User: The target is the iron-sulfur cluster assembly protein CyaY from a Betaproteobacteria bacterium.

Target sequence: MPKSVAPMIEESAFIALTDRVLDTIGAALDASESDLDWSENDGVLTIECADGSRIIVNRHMPNRELWVAAKSGGFHFRAEGGAWRDTKSGEELATALERLLQTQGGVVVHLPPLPVGKST

Starting antibody Fv, numbered sequentially along its heavy (H:) and light (L:) chains: VH: QVQLVQSGAEVKKPGSSVKVSCKASGYNFVIYNMEWVRQAPGQGLEWMGIIKPVAPETDYNQRFKGRVTITADESTSTAYMELSSLRSEDTAVYYCARELIGYPLGLDLWGQGTLVTVSS VL: DIVMTQTPLSLSVTPGQPASISCRSSQSLVNSDGDTLLHWYLQKPGQSPQLLIYEASNRFSGVPDRFSGSGSGTDFTLKISRVEAEDVGVYYCMQTLQLPYTFGQGTKLEIK

Structure prediction before any mutation:
């Protein structure tokens, strides 16, 4: 029976990493021509869409994941192999957010590469 | 601490309305759906409805024929359930419970329940 | 509405012995992603329900490992390997595949 478990990133390091990811997303939203309001507080980035719906990016400490909640559903991302990958589909986080911003937010936003579990 | 605290017990006359509050603390209110479930004395659990902050939207069990209204005040992290045109069979304990958006954990945290007694 | 049927409705168990509770749904609880949207709750006397098992087989945080869930599609089972006094209460299965969400009738577990 498998009982091996990969060691999880240390809590403080995960907080710092994910803060950088959320900051990167917010900066990209500000740099875009989109009119979407957004806010960030304590590991939660909230994007307000024109139709009153939201896209929420949330740090999930227990699983060491970034979670995205959108109208179409929820998506969970783990830093693996140099990218944040959806744990079900394998979709990369920036790609997923660009898709959600287009389909739900009605805007085109270009996201830069998002920081992944490397030392800085 | 993470908790849902509901308003106190109420005694109501038939034909009136009741509004039960559910205050969340210790977690990010907007990344969870809030649901309402009731339990008549000696009976099982009956799902009443849900409020989804991300959409935003509400959905109701049609068995209540439009008598249920669920709202939320995000600034106070408080959800409300109002049941109108009360009947004696509405005597029950009313629970709020949360559901994480995008991760099907079920209802992972419940309020303490609010007894509503409908009698003439 | 998806009908959830539990058996037995009442169960009396000698402490330290196993218990098994069945839940059947009127249709498959598997969504398009392959998730099984069936959850188990315990309501202890005088308390709110509490989550035990989510997605048929995953123990919720803090739930003792004597609780286990299994099943697929429409047939589900909750097992307690060794019943303890604090396990007394009413057990409910719940589906979250489609609205309205629905519960089984409940199974009351008592100690002999």
């Amino acid at each position: 029976m498998p009982k091996s478990v990969a060691p999880m990133i240390e809590e403080s390091a995960f907080i710092a990493l994910t803060d950088r990811v959320l900051d990167t997303i917010g900066a990209a939203l500000d740099a875009s021509e989109s009119d979407l309001d957004w806010s960030e507080n304590d590991g939660v980035l909230t994007i307000e869409c024109a139709d009153g719906s939201r896209i929420i990016v949330n740090r999930h400490m227990p699983n060491r994941e970034l979670w995205v909640a959108a109208k179409s559903g929820g998506f969970h991302f783990r830093a693996e192999g140099g990218a944040w990958r959806d744990t079900k589909s394998g979709e990369e986080l920036a790609t997923a957010l660009e898709r959600l911003l287009q389909t739900q937010g009605g805007v085109v936003v270009h996201l830069p590469p998002l920081p992944v579990g490397k030392s800085t | 601490q993470v908790q849902l605290v509901q308003s106190g017990a109420e005694v109501k006359k038939p034909g009136s309305s009741v509004k039960v509050s559910c205050k969340a603390s210790g977690y990010n209110f907007v990344i969870y759906n809030m649901e309402w479930v009731r339990q008549a004395p000696g009976q099982g659990l009956e799902w009443m409805g849900i409020i989804k902050p991300v959409a935003p939207e509400t959905d109701y069990n049609q068995r209540f024929k439009g008598r249920v209204t669920i709202t939320a005040d995000e600034s106070t992290s408080t959800a409300y359930m109002e049941l109108s045109s009360l009947r004696s069979e509405d005597t029950a304990v009313y629970y709020c419970a949360r559901e994480l958006i995008g991760y099907p954990l079920g209802l992972d945290l419940w309020g303490q329940g609010t007894l509503v007694t409908v009698s003439s | 509405d998806i009908v959830m049927t539990q058996t037995p409705l009442s169960l009396s168990v000698t402490p330290g012995q196993p218990a098994s509770i069945s839940c059947r749904s009127s249709q498959s609880l598997v969504n398009s992603d392959g998730d099984t949207l069936l959850h188990w709750y315990l309501q202890k006397p005088g308390q709110s329900p509490q989550l035990l098992i989510y997605e048929a087989s995953n123990r919720f945080s803090g739930v003792p490992d004597r609780f286990s869930g299994s099943g697929s599609g429409t047939d589900f089972t909750l097992k307690i390997s060794r019943v303890e006094a604090e396990d007394v209460g009413v057990y409910y299965c719940m589906q979250t595949l489609q609205l309205p969400y629905t519960f089984g009738q409940g199974t009351k577990l008592e100690i002999k």

Expert: Every structure and every change in binding here is a prediction, not a measurement.

User: H:Pro53 in CDR-H2 only grazes target Arg54. Give a verdict on H:p.Pro53Ser: tighter, looser, or same binding?

Expert: About the same, by prediction. Serine also just brushes Arg54, while H:Val54 gains contact with target Lys71 and H:Pro56 with target Gly52. Proline's rigid ring seems dispensable here. The starting design remains the current lead.

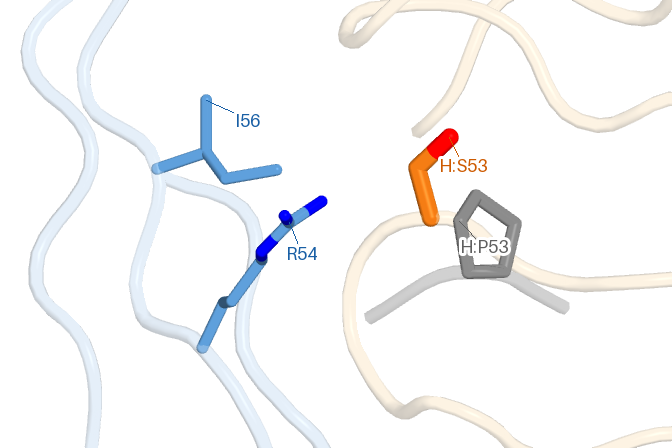
H:p.Pro53Ser beside target Arg54 and Ile56, with the old side chain gray, the new one orange and target residues blue. Throughout, dashed lines are the polar contacts of just the one model drawn; the description keeps to bonds found in a majority of the models.

User: Should H:p.Pro53Phe, at that same spot by target Arg54, be considered a gain-of-binding variant?

Expert: Yes, it gains predicted binding and becomes the current lead. Phenylalanine hardly meets Arg54 either, but H:Ile31 now reaches target Trp67, and H:Tyr103 target Lys88. The large nonpolar ring may help indirectly, by bracing the binding loops.

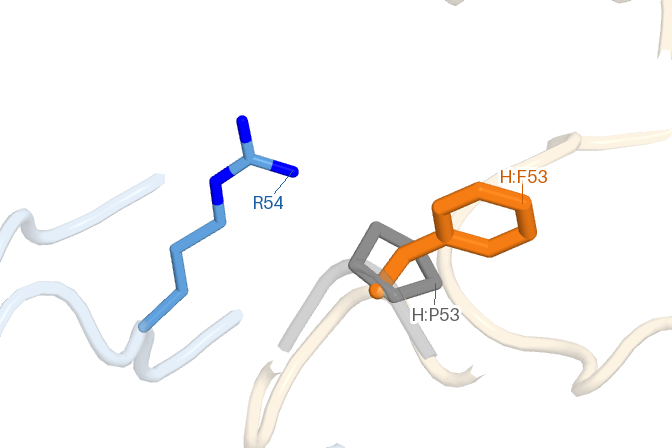
H:p.Pro53Phe beside target Arg54.

User: H:Pro56 rests against target Ser53. Does H:p.Pro56Ala impair binding?

Expert: No; modelled binding is left intact. Alanine only skims target Gly52 and Ser53. H:Glu57 gains a salt bridge to target Lys71, while H:Asn28 loses its hydrogen bond to target Asn58. These shifts may cancel out, and the mutation is not kept.

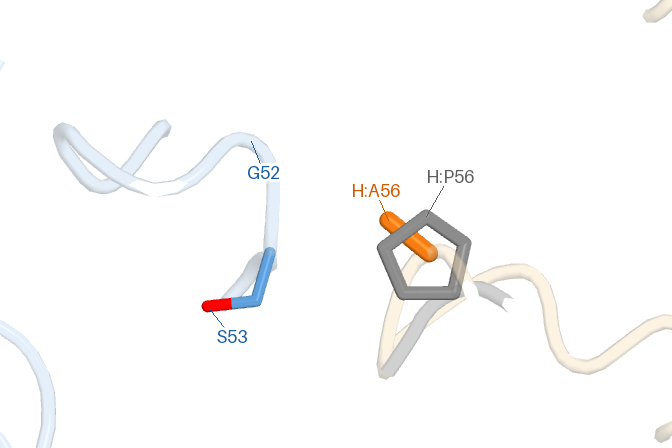
H:p.Pro56Ala with target Gly52 and Ser53.

User: H:Leu105 in CDR-H3 has no consistent contact with the target. How would H:p.Leu105Asp change the interaction?

Expert: It is predicted to strengthen it. Aspartate makes no lasting contact either, but H:Pro56 meets target Gly52, H:Ile101 meets target Gly73, and the H:Tyr103 backbone hydrogen-bonds to target His76. A charged residue here may favor a loop shape that presents its neighbors better. This mutation joins H:Phe53 in the current lead.

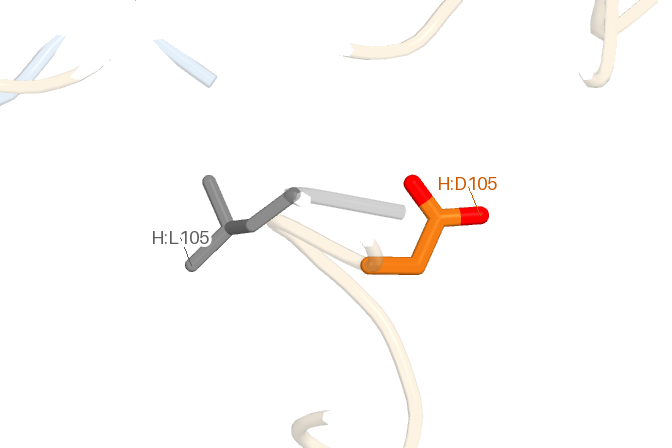
H:p.Leu105Asp, with no target residue near enough to draw.

User: H:Leu100 lies against target Trp67. How does H:p.Leu100His look for binding?

Expert: Poor; computed binding deteriorates, so leucine stays. Histidine still touches Trp67, and CDR-H1 and CDR-H2 gain contacts with target Val44 and Arg54. However, H:Ile101 leaves target Gly73, and H:Tyr103 loses its hydrogen bond to target His76 and its contact with target Lys88. The polar ring probably suits tryptophan's nonpolar surface less well and unsettles CDR-H3.

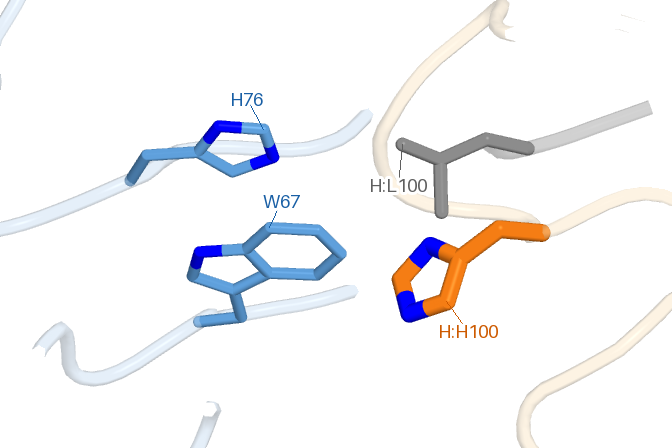
H:p.Leu100His near target Trp67 and His76.

User: H:Tyr103 leans on target Lys88, and its backbone hydrogen-bonds to target His76. Is binding tighter, looser, or the same with H:p.Tyr103Arg?

Expert: Much the same in the prediction. Arginine keeps the Lys88 contact but not the hydrogen bond, and L:Asp35 forms a salt bridge to that lysine. Arginine's long hydrocarbon stem may stand in for the ring. The current lead keeps tyrosine.

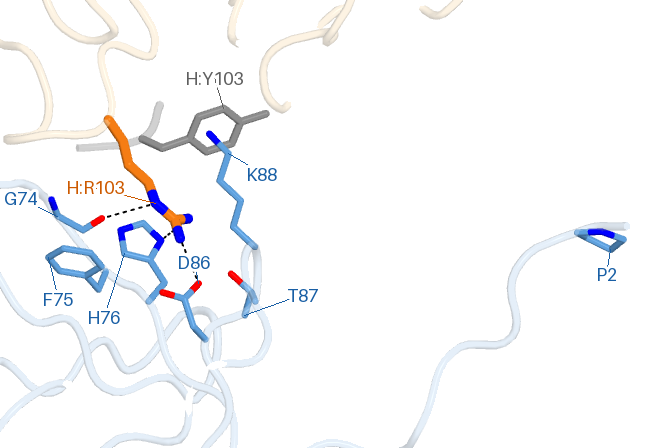
H:p.Tyr103Arg among target residues including His76, Asp86, Thr87 and Lys88.

User: H:Phe53 makes only glancing contact with target Arg54. Should H:p.Phe53His count as a gain-of-binding variant?

Expert: No, it is expected to lose binding. The histidine's backbone hydrogen-bonds to Arg54, and H:Val54 settles against that arginine, but H:Pro56 leaves target Gly52 and H:Tyr103 loses its bond to target His76. Since phenylalanine outperforms proline, serine and histidine, this position seems to favor bulk combined with hydrophobicity. Phenylalanine stays.

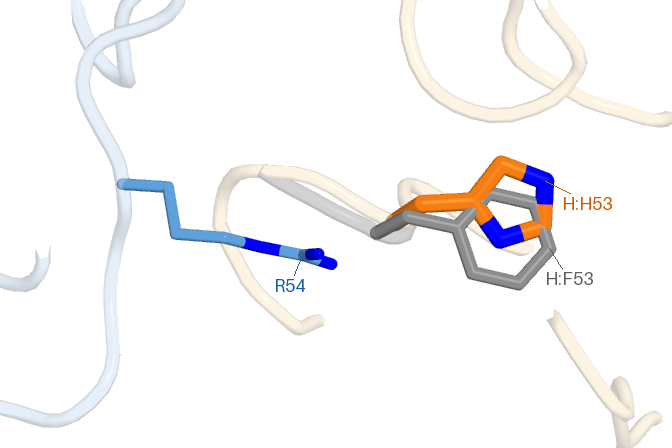
H:p.Phe53His next to target Arg54.

User: Back at H:Tyr103, which contacts target His76 and Lys88, does H:p.Tyr103Glu impair binding?

Expert: Yes, predicted binding is impaired, and the design is set aside. Glutamate touches His76 and forms a salt bridge with Lys88, while H:Asn28 packs against target Asn58. The backbone hydrogen bond to His76 disappears, but arginine loses it too without harm. Perhaps an exposed salt bridge cannot repay the cost of stripping water from a short acidic side chain.

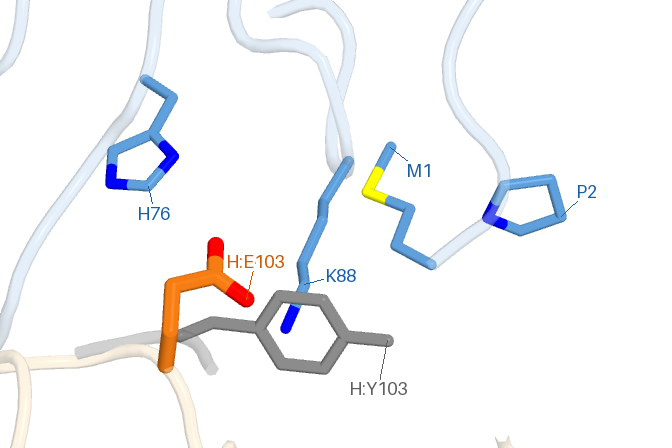
H:p.Tyr103Glu with target Met1, Pro2, His76 and Lys88.

User: H:Val54 sits on target Ala69 and Ala70 and pairs backbone to backbone with target Arg54. How would H:p.Val54Lys change the interaction?

Expert: It would weaken it greatly, according to the prediction. No reliable bound arrangement emerges, so lysine's contacts are unknown. A long, charged side chain probably cannot fit the snug nonpolar site that valine fills. Valine stays.

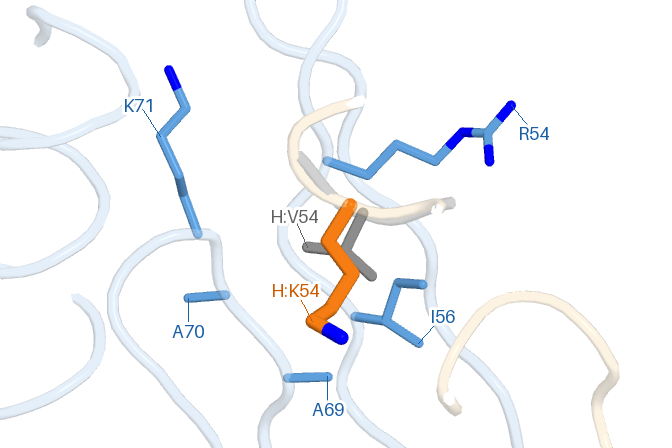
H:p.Val54Lys with target Arg54, Ile56, Ala69, Ala70 and Lys71.

User: H:Ile101 lies over target Gly73. How does H:p.Ile101Arg look for binding?

Expert: Unremarkable, with modelled binding about unchanged. Arginine rests on target His76 instead. H:Ile31, H:Tyr32 and H:Phe53 gain interactions with target Asn58, Trp67 and Arg54, respectively, while H:Val30, H:Pro56 and H:Tyr103 lose ones with target Ile56, Gly52 and His76. It looks like an even trade, and the current lead stands.

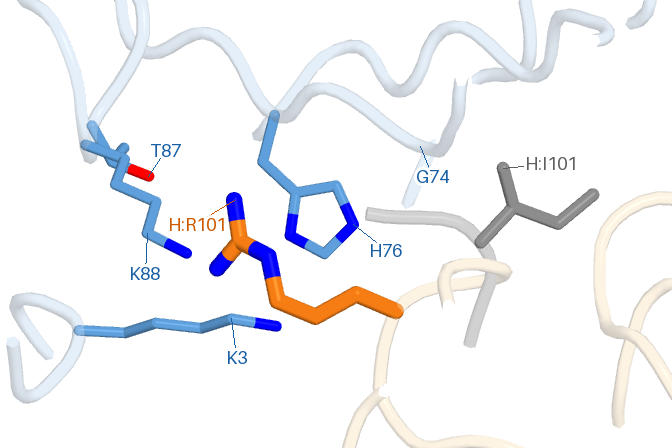
H:p.Ile101Arg, with the old binder laid onto the new pose, near target residues including Gly74, His76 and Lys88.

User: H:Ala55 lightly brushes target Ser53 and Lys71. What is the verdict on H:p.Ala55Leu: tighter, looser, or the same?

Expert: Far looser, by prediction, so alanine stays. Leucine merely grazes those residues and target Gly52. H:Ile31 gains contact with target Asn58, and H:Tyr103 loses its hydrogen bond to target His76. These changes don't explain so large a drop; the loop may lack room for a bigger side chain.

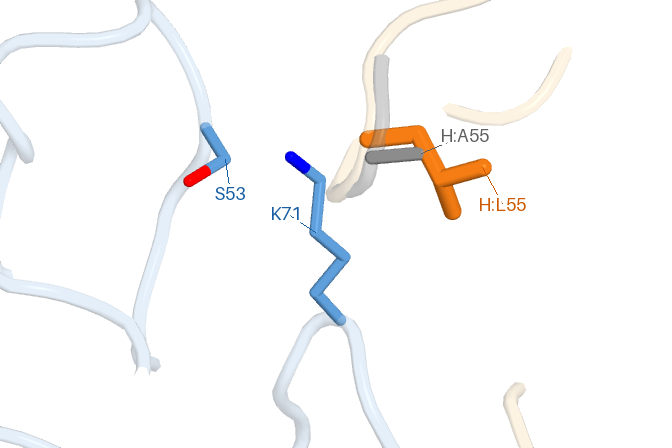
H:p.Ala55Leu beside target Ser53 and Lys71.

User: H:Val30 in CDR-H1 presses against target Ile56. Should H:p.Val30Asp be considered a gain-of-binding variant?

Expert: No, computed binding falls sharply. Aspartate forms a salt bridge with target Arg54 in place of the Ile56 contact. H:Ile31 reaches target Asn58 and L:Asp35 pairs with target Lys88, but H:Pro56 leaves target Gly52 and H:Tyr103 loses its bond to target His76. Charge pairs apparently cannot replace nonpolar cover over Ile56. The current lead is unchanged.

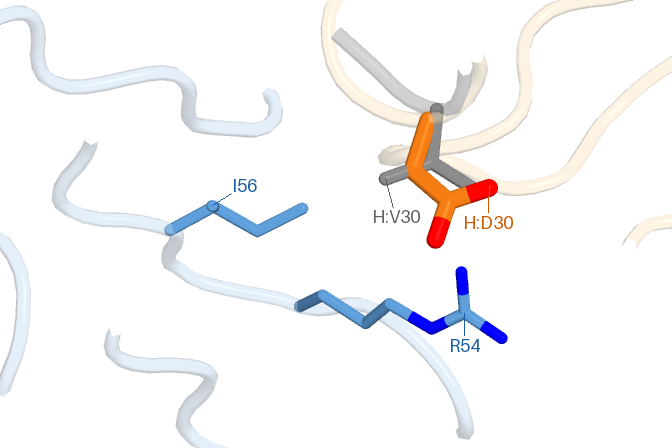
H:p.Val30Asp with target Arg54 and Ile56.

User: L:Asn58 in CDR-L2 makes no stable contact with the target. Does L:p.Asn58Asp impair binding?

Expert: No; binding is expected to stay intact. Aspartate finds no regular partner either, so the position is probably too peripheral for its charge to matter. The mutation is not carried forward.

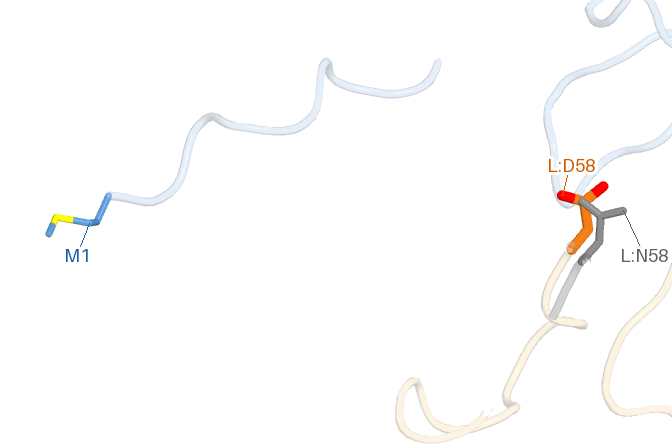
L:p.Asn58Asp with target Met1.

User: H:Asn28 hydrogen-bonds to target Asn58. How would H:p.Asn28Val change the interaction?

Expert: It is predicted to strengthen it. Valine gives up the hydrogen bond and nestles against target Val44 and Asn58. Nonpolar packing on these strands is plausibly worth more than a bond that water could also supply. This design becomes the current lead.

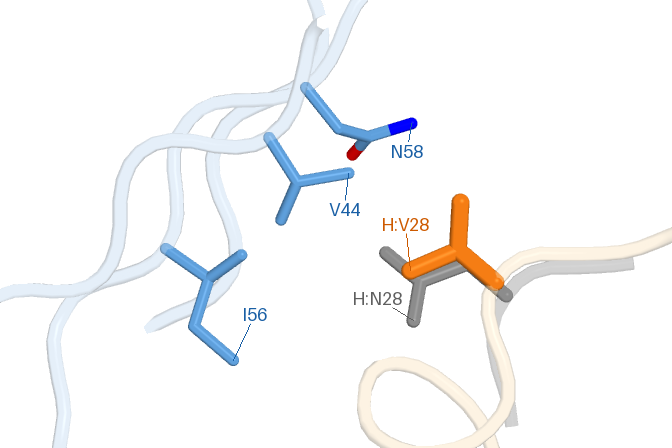
H:p.Asn28Val with target Val44, Ile56 and Asn58.

User: Which design ranks best overall?

Expert: The one combining H:p.Asn28Val, H:p.Pro53Phe and H:p.Leu105Asp. Its predicted binding is far better than the starting design's, and its interface is modelled with confidence.

Its sequence: VH: QVQLVQSGAEVKKPGSSVKVSCKASGYVFVIYNMEWVRQAPGQGLEWMGIIKFVAPETDYNQRFKGRVTITADESTSTAYMELSSLRSEDTAVYYCARELIGYPDGLDLWGQGTLVTVSS VL: DIVMTQTPLSLSVTPGQPASISCRSSQSLVNSDGDTLLHWYLQKPGQSPQLLIYEASNRFSGVPDRFSGSGSGTDFTLKISRVEAEDVGVYYCMQTLQLPYTFGQGTKLEIK

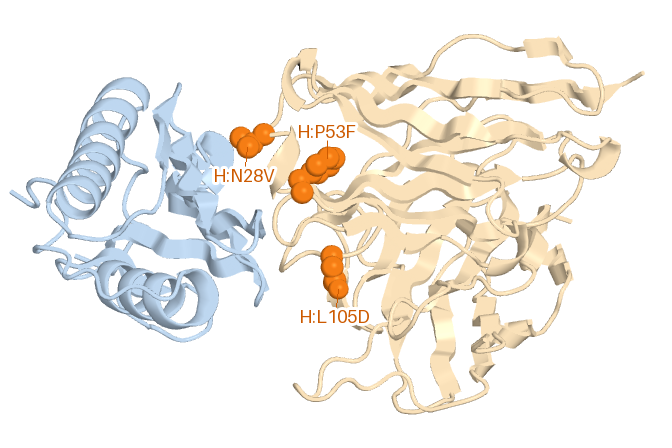
The whole final complex, with the target pale blue, the binder pale orange and side chains that differ from the start as orange spheres.

User: What does this target want from a binder?

Expert: The predictions favor nonpolar cover over the target's strands, supplied by the heavy chain. H:Val28 covers target Val44 and Asn58. H:Val30, H:Ile31 and H:Val54 gather around target Ile56, the latter two also reaching Ala69, while H:Ile31 and H:Leu100 meet target Trp67. Polar links complete the site: the H:Val54 backbone and framework H:Glu74 hold target Arg54, and H:Tyr103 hydrogen-bonds to target His76 and Thr87 while lying against Lys88.

Around these contacts, the predictions favor a large hydrophobic residue at H:53, a small one at H:55 and aspartate over leucine at H:105. They tolerate alanine at H:56 and arginine at H:101 or H:103. They argue most strongly against aspartate at H:30, lysine at H:54 and leucine at H:55, and also against histidine at H:53 or H:100 and glutamate at H:103. Above all, they favor preserving close nonpolar packing, even where a replacement offers a new salt bridge.